Designing a minibinder against MoaD

The target is molybdopterin synthase subunit MoaD from Actinomycetes.

Target sequence: MPKIFVPTIMRKHTANQSAVEVAGSTVSEAIDNLLVSYPTVGELLRGSDGRLRAYLNVFVNGDDIRGLDGEQTGLTEKDEVLVLPAMAGG

Starting binder sequence: LYEEIARLARRLAELIGISLREVARYARTGEYVEGVPSAILNVLAAAYRAARKHGAGLSEEEIFSRVDAPPRLLLEILEKMVRRAERRQ

Structure prediction before any mutation:
């Protein structure tokens, strides 16, 4: 399963785990499955429009998804997804 | 590991034309550096913090628990960002 690395501020919502293995064939699907397991992290990840919050930078295996297919970027079982936030308040 | 992270962070800052003081200020305040993509600023800030914690004598476990990205992933991201910036020279 792909592994999602969450930033420090989110870890209290993921049972104090810095990384969570989740199913998903895209970034969007993997985040949705993360939110099924840890619903309270959703407010930190998605805005009211259902999209990833603009102040988050998401990388797949070190590549910014804005340079790939965005949230529809494909994932394999060994992929590593990093969620990196802007500094407090941005 | 941390020495290389610091080296690549310095190289990236040089290539994009910002100072380490601007990175430290962003890491402390969250104020954007105009003309610099947020992804670069966030990676540089995470690298800056990891290097400082390493220099303060924290173990890798302590650093990982306090840094927004694992040091191995920071290194990988920095390597890719530096390569891209160098290709535009």
């Amino acid at each position: 399963m792909p592994k999602i690395f969450v930033p420090t501020i989110m870890r209290k919502h993921t049972a104090n785990q810095s990384a969570v293995e989740v199913a998903g064939s895209t970034v969007s699907e993997a985040i949705d499955n993360l939110l099924v397991s840890y619903p309270t992290v959703g407010e930190l990840l998605r805005g009211s429009d259902g999209r990833l919050r603009a102040y988050l930078n998401v990388f797949v295996n070190g590549d910014d998804i804005r340079g790939l297919d965005g949230e529809q970027t494909g994932l394999t079982e060994k992929d590593e997804v990093l969620v990196l936030p802007a500094m407090a308040g941005g | 590991l941390y020495e290389e992270i610091a080296r690549l962070a310095r190289r990236l800052a040089e290539l994009i034309g910002i100072s380490l003081r601007e990175v430290a200020r962003y890491a402390r305040t969250g104020e954007y550096v105009e003309g610099v993509p947020s992804a670069i600023l966030n990676v540089l800030a995470a690298a800056y913090r990891a290097a400082r914690k390493h220099g303060a004598g924290l173990s890798e476990e302590e650093i990982f628990s306090r840094v927004d990205a694992p040091p191995r992933l920071l290194l990988e991201i920095l390597e890719k960002m530096v390569r891209r910036a160098e290709r535009r020279q």

Every structure and outcome here is a computer prediction, with nothing measured in a laboratory.

1. What happens when the starting binder, the first parent, receives Pro70Ile, Glu76Ser and Lys80Glu? Pro70, in a loop, rests on target Phe5. On helix 5, Glu76 lies near the like-charged target Glu80, while Lys80 forms a salt bridge with target Asp63 and a hydrogen bond to the backbone of Asn61. Result: The predicted effect is strongly negative, and the binder can no longer be placed reliably. A likely cause is that Lys80Glu turns attraction to Asp63 into repulsion, though the other replacements may contribute.

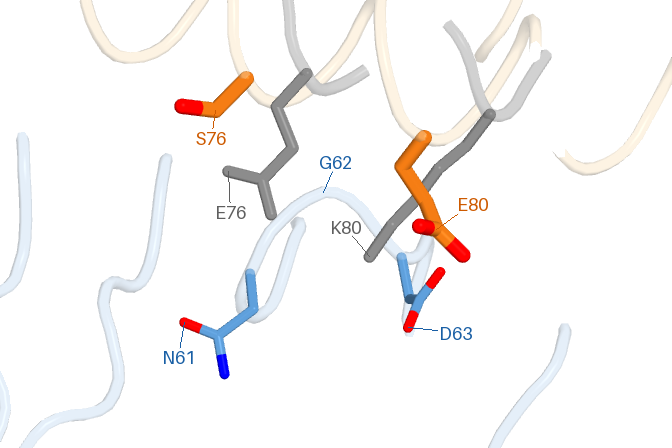
Lys80Glu and Glu76Ser near target Asn61, Gly62 and Asp63, with old side chains gray, new ones orange and target residues blue. In every panel, a dashed line is a polar contact in that particular model; the discussion ignores those that don't recur across predictions.

2. How do Ser65Ile, Val67Gln and Pro70Ile fare? Ser65 and Val67, on helix 4, hydrogen-bond through their backbones to target Arg11, and Pro70 meets target Phe5. Result: The variant ranks worse. Ile70 still meets Phe5, but Ile65 only grazes Arg11, Gln67 finds no lasting partner, and binder Phe64 loses its contacts too. The replacements may shift this whole stretch away from the target.

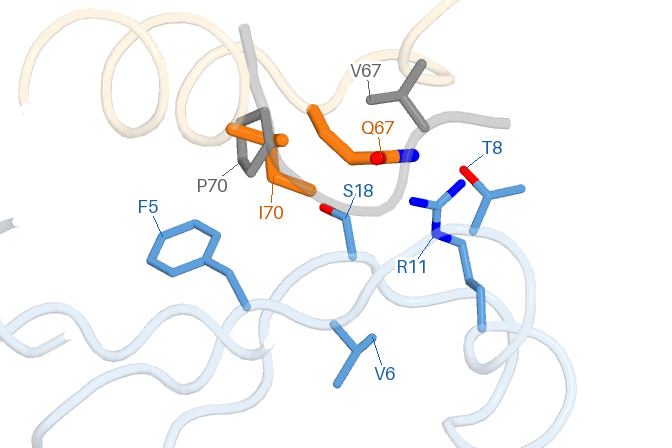
Val67Gln and Pro70Ile near target Phe5, Thr8 and Arg11, with the old binder laid onto the new pose.

3. What follows from pairing Phe64Gln with Lys80Glu? Phe64, on helix 4, touches target Ser18 and bonds through its backbone to target Arg11, while Lys80 pairs with target Asp63. Result: This design ranks far worse, with no dependable bound arrangement. Both variants carrying Lys80Glu behave this way, which suggests that a negative charge beside Asp63 is costly, although neither step isolates it.

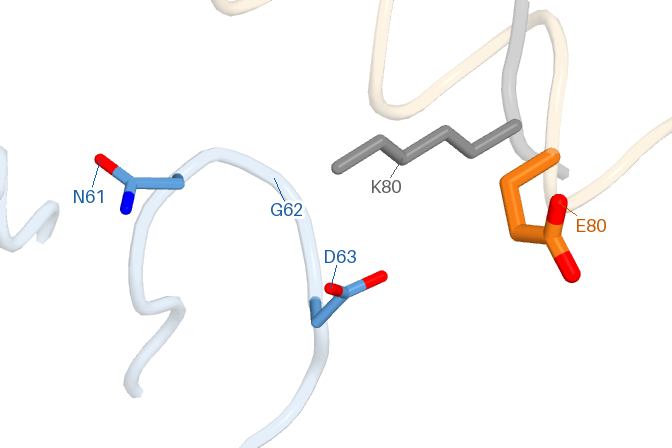
Lys80Glu beside target Asn61, Gly62 and Asp63.

4. What do Ser38Glu and Asn42Thr do on helix 3? Both original residues hydrogen-bond to target Asn57, and Asn42 also lies against target Leu84. Result: The predicted effect is positive, and both replacements enter the parent. Thr42 keeps the contacts of Asn42, and both new side chains reach target Ala86, although position 38 gives up its bond and binder Ala39 leaves Asn57. Threonine's methyl group and glutamate's longer chain may cover this partly nonpolar patch better.

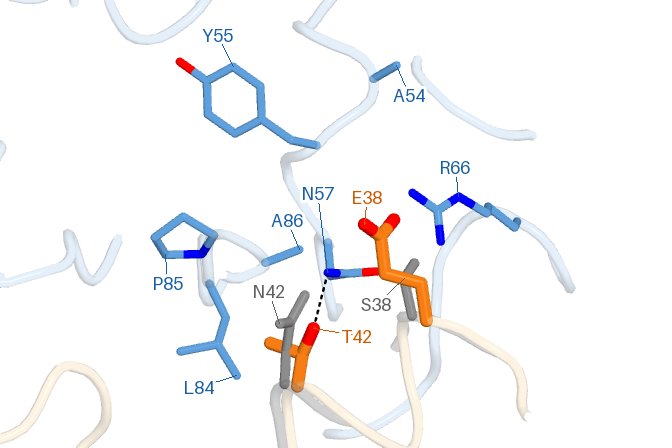
Asn42Thr and Ser38Glu near target Asn57, Leu84 and Ala86.

5. How does the new parent respond to Thr42Tyr and Arg84Tyr? Thr42 sits among target Asn57, Leu84 and Ala86, and Arg84 on helix 5 makes a salt bridge with target Asp63. Result: The ranking falls sharply, and no trustworthy complex emerges. Tyrosine may be too large for the space at position 42, and losing the charge at binder position 84 could add to the cost.

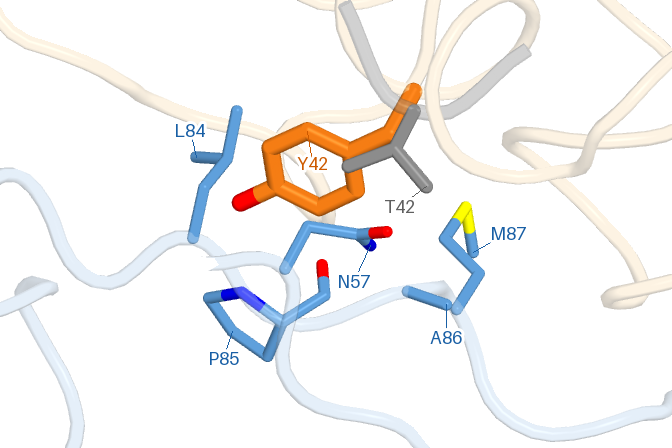
Thr42Tyr near target Asn57, Leu84 and Ala86, with the variant laid onto the earlier design's pose.

6. What comes of Arg72Val and Leu73Val on helix 5? Arg72 forms a salt bridge with target Glu80, and Leu73 lies against target Phe5 and Leu82. Result: The pair has a large negative predicted effect. Val72 makes no stable contact, Val73 reaches only Phe5, and binder Thr42 loses target Ala86. Valine cannot pair with a charge, is shorter than leucine and favors helices less, any of which could matter.

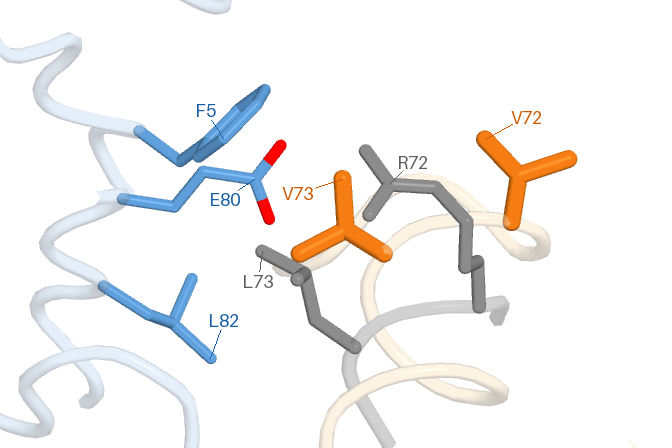
Leu73Val and Arg72Val beside target Phe5, Glu80 and Leu82.

7. Where do Arg72Phe and Lys80Arg leave the design? The old residues form salt bridges with target Glu80 and Asp63, respectively. Result: It ranks worse than the parent. Phe72 settles against target Phe5, Arg80 preserves the bridge to Asp63, and binder Glu76 slips off target Gly62. The lost charge pair at position 72 is the likelier cause, with the aromatic contact apparently an incomplete substitute.

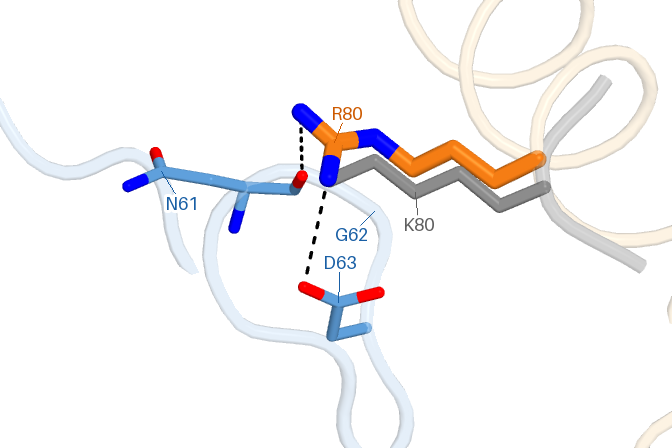
Lys80Arg beside target Asn61, Gly62 and Asp63.

8. What is the effect of Val43Ile and Val67Ile, each adding one carbon? Val43 on helix 3 touches target Phe59, and the backbone of Val67 bonds to target Arg11. Result: The ranking is essentially unchanged, so the parent stays. Both contacts persist, while binder Ala69 gains target Leu84 and binder Thr42 loses target Ala86. Both sites seem to have room for a slightly larger branched side chain.

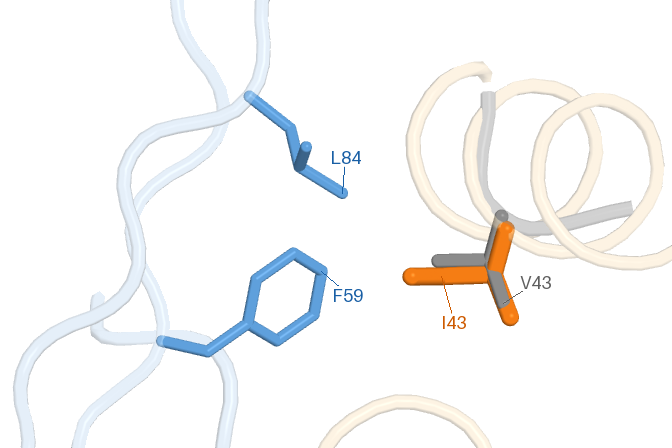
Val43Ile beside target Phe59 and Leu84.

9. How do Glu38Asp and Glu76Arg compare with the parent? Glu38 touches target Ala86, while Glu76 lies on target Asn61 and Gly62, close to the negative target Glu80. Result: The predicted effect is neutral, and neither is kept. Asp38 merely brushes target Asn57, and Arg76 retains the packing without forming a salt bridge. Binder Val67 trades target Arg11 for Leu84 and Pro85, while contacts with target Ala86 and Pro7 fade. The like charges may cost little, or gains and losses may cancel.

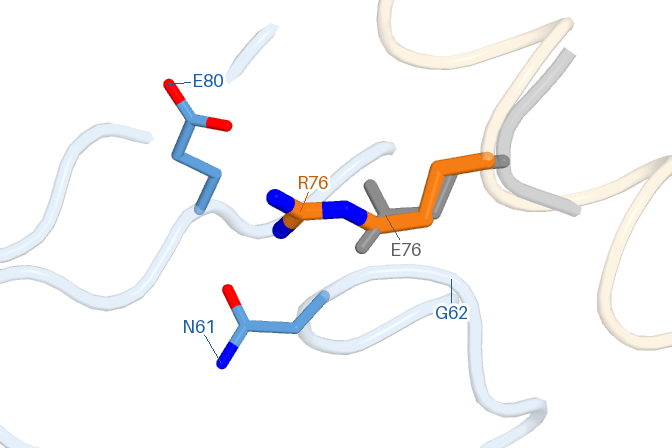
Glu76Arg near target Asn61, Gly62 and Glu80.

10. What about Ala27Asn, Arg49Gln and Asp68Asn together? Ala27 on helix 2 skims target Met87, and Arg49 on helix 3 rests against it. Loop residue Asp68 touches target Pro7 and hydrogen-bonds to both the backbone and side chain of target Thr8. Result: The three rank worse. Asn27 still skims Met87, Gln49 lets go, and Asn68 keeps only glancing contacts. Binder Thr42 and Val67 also lose hydrogen bonds, though Glu38 gains one. Aspartate's two acceptor oxygens probably suit Thr8 better than an amide does, but its share is not isolated.

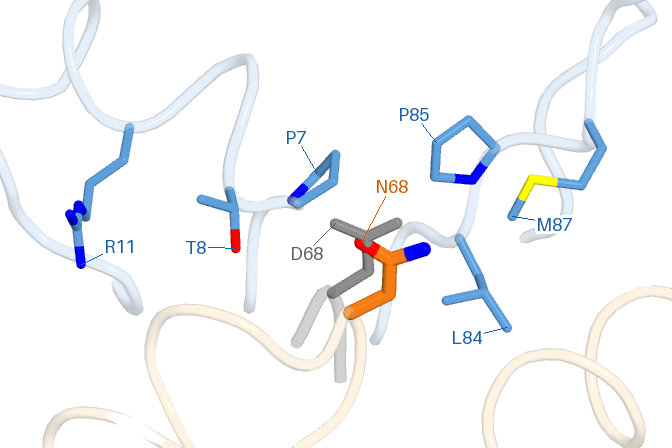
Asp68Asn near target Pro7, Thr8 and Pro85.

11. How does the binder take Gly30Asp and Leu73Phe? Gly30, in a loop, lightly touches the target's tail from Met87 to Gly90, and Leu73 contacts target Phe5 and Leu82. Result: The predicted effect is strongly negative, leaving the binder's position uncertain. A rigid ring may not fit where leucine does, or the loop may need glycine's flexibility.

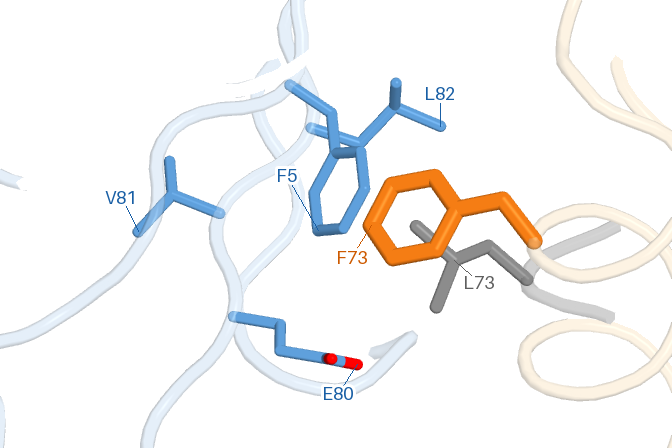
Leu73Phe near target Phe5, Glu80 and Leu82.

12. What happens with Ile16Glu on helix 1 and Lys53Leu on helix 3? Neither original residue is in consistent contact with the target. Result: The variant ranks far better and becomes the parent. The new residues make no lasting contact either. Elsewhere, binder Tyr32 gains target Ala88, Glu38 takes over the bond to target Asn57 from Thr42, and Phe64 leans on target Arg11 as Val67 releases it. These shifts do not readily explain so large a gain, which may come through the binder's own fold.

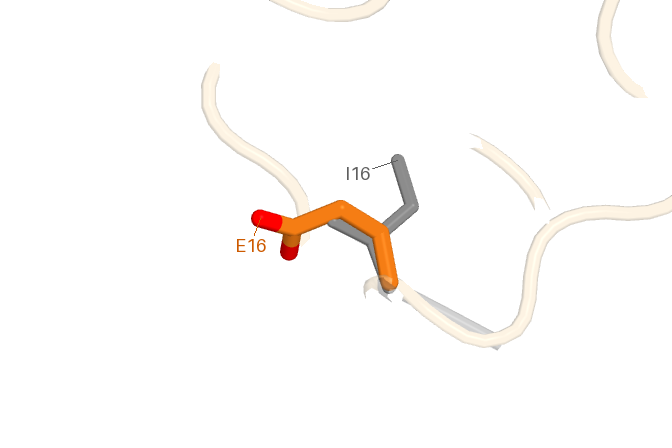
Ile16Glu, with no target residue close enough to be drawn.

13. What do Thr42Asp and Ile77Leu bring? Thr42 now rests on target Leu84 and Ala86, and Ile77 on helix 5 covers target Phe59 and Gly62. Result: The design ranks far worse. Leu77 keeps the same partners, and Asp42 hydrogen-bonds to target Asn57 and the Met87 backbone. However, Asp42 leaves Leu84, and binder Glu38 loses both its contacts. A second negative charge one turn from Glu38, on a partly nonpolar surface, may cost more than the new bonds return.

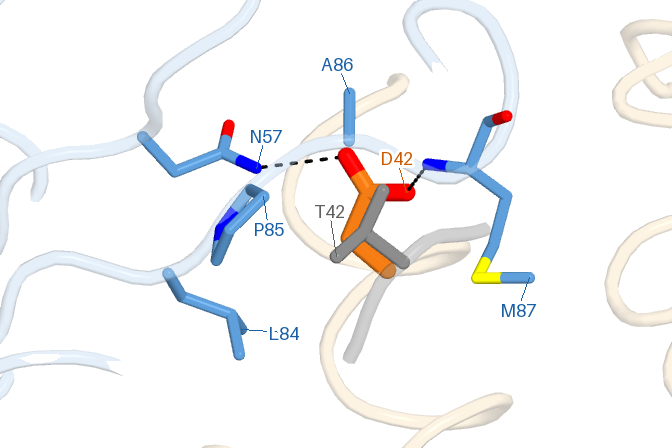
Thr42Asp near target Asn57, Leu84, Ala86 and Met87.

14. How do Tyr32Ile and Arg66Tyr affect the ranking? Tyr32, in a loop, touches target Ala88, and Arg66 on helix 4 just reaches target Thr8. Result: There is no clear change, and the parent is retained. Neither new residue holds a contact, and binder Glu38 loses its bond to target Asn57, so these interactions appear dispensable here.

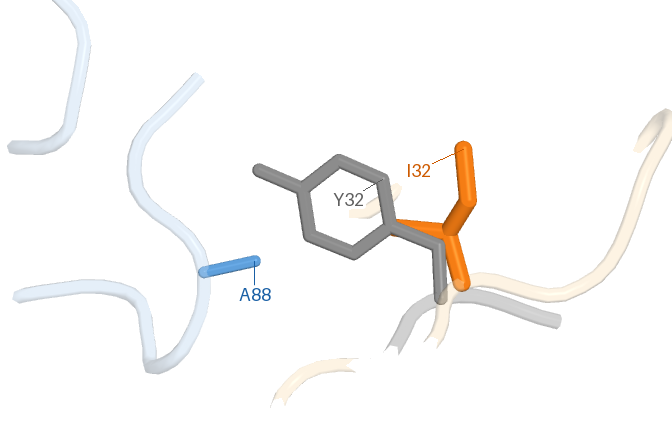
Tyr32Ile beside target Ala88.

15. What follows from Ala13Met, Phe64Ser and Ser65Asp? Ala13 on helix 1 has no regular target partner, Phe64 contacts target Arg11 and Ser18, and Ser65 now only grazes target Thr8 and Arg11. Result: The predicted effect is positive, and all three join the parent. Asp65 forms a salt bridge with Arg11 and bonds through its backbone to Thr8, while Met13 and Ser64 make no persistent contact. The new charge pair plausibly outweighs the loss of phenylalanine's contacts, though the credit cannot be divided.

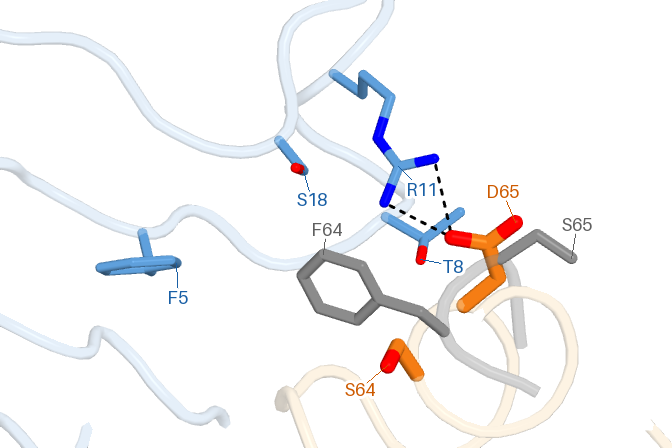
Phe64Ser and Ser65Asp near target Thr8, Arg11 and Ser18.

16. Where do Ile77Val and Lys80Arg place the design? Ile77 lies on target Phe59 and Gly62, and Lys80 engages target Asn61, Gly62 and Asp63. Result: It ranks about level with the parent, and neither replacement is adopted. Val77 and Arg80 reproduce the old contacts, suggesting that nonpolar character at one site and positive charge at the other matter more than exact length.

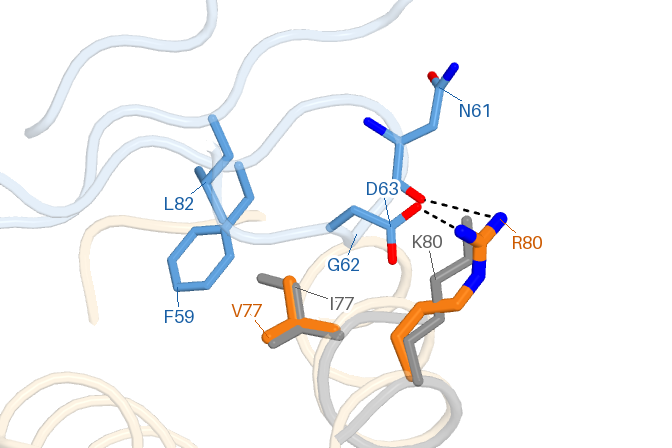
Lys80Arg and Ile77Val near target Phe59, Asn61, Gly62 and Asp63.

The best design overall comes from step 15. It carries Ala13Met, Ile16Glu, Ser38Glu, Asn42Thr, Lys53Leu, Phe64Ser and Ser65Asp, ranks far better than the start, and has a confidently predicted interface.

Final binder sequence: LYEEIARLARRLMELEGISLREVARYARTGEYVEGVPEAILTVLAAAYRAARLHGAGLSEEEISDRVDAPPRLLLEILEKMVRRAERRQ

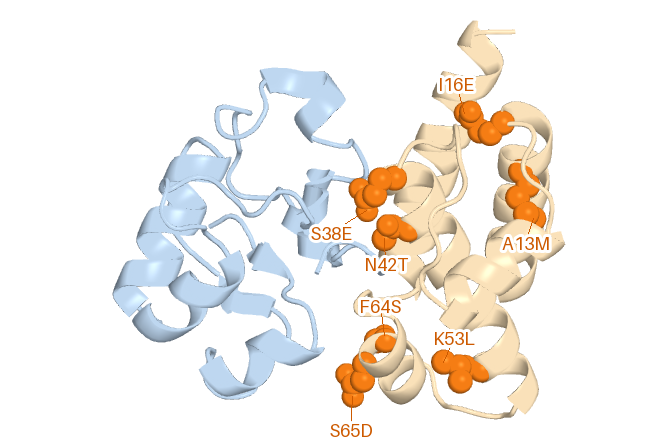
The whole final complex, with the target pale blue, the binder pale orange and side chains that differ from the start as orange spheres.

Against MoaD, the predictions favor a nonpolar center of moderately sized side chains. Binder Ala69, Pro70 and Leu73 cover target Phe5 and Leu82, while binder Val43, Ile77 and Met81 cover target Phe59. To one side, a compact, uncharged Thr42 meets target Leu84 and Ala86, Glu38 reaches target Asn57, and Tyr26 lies against target Met87.

Around that center, they favor complementary polar groups: aspartate at binder position 65 for target Arg11, aspartate at 68 for target Thr8, arginine at 72 for target Glu80, and lysine or arginine at 80 for target Asp63. They also favor binder Glu16 and Leu53 as a pair, so positions outside the interface deserve attention.

The features to avoid, each inferred from steps with several replacements, are a negative charge at binder position 80, tyrosine or aspartate at 42, loss of charge at 68 or 72, and valine or phenylalanine in place of Leu73.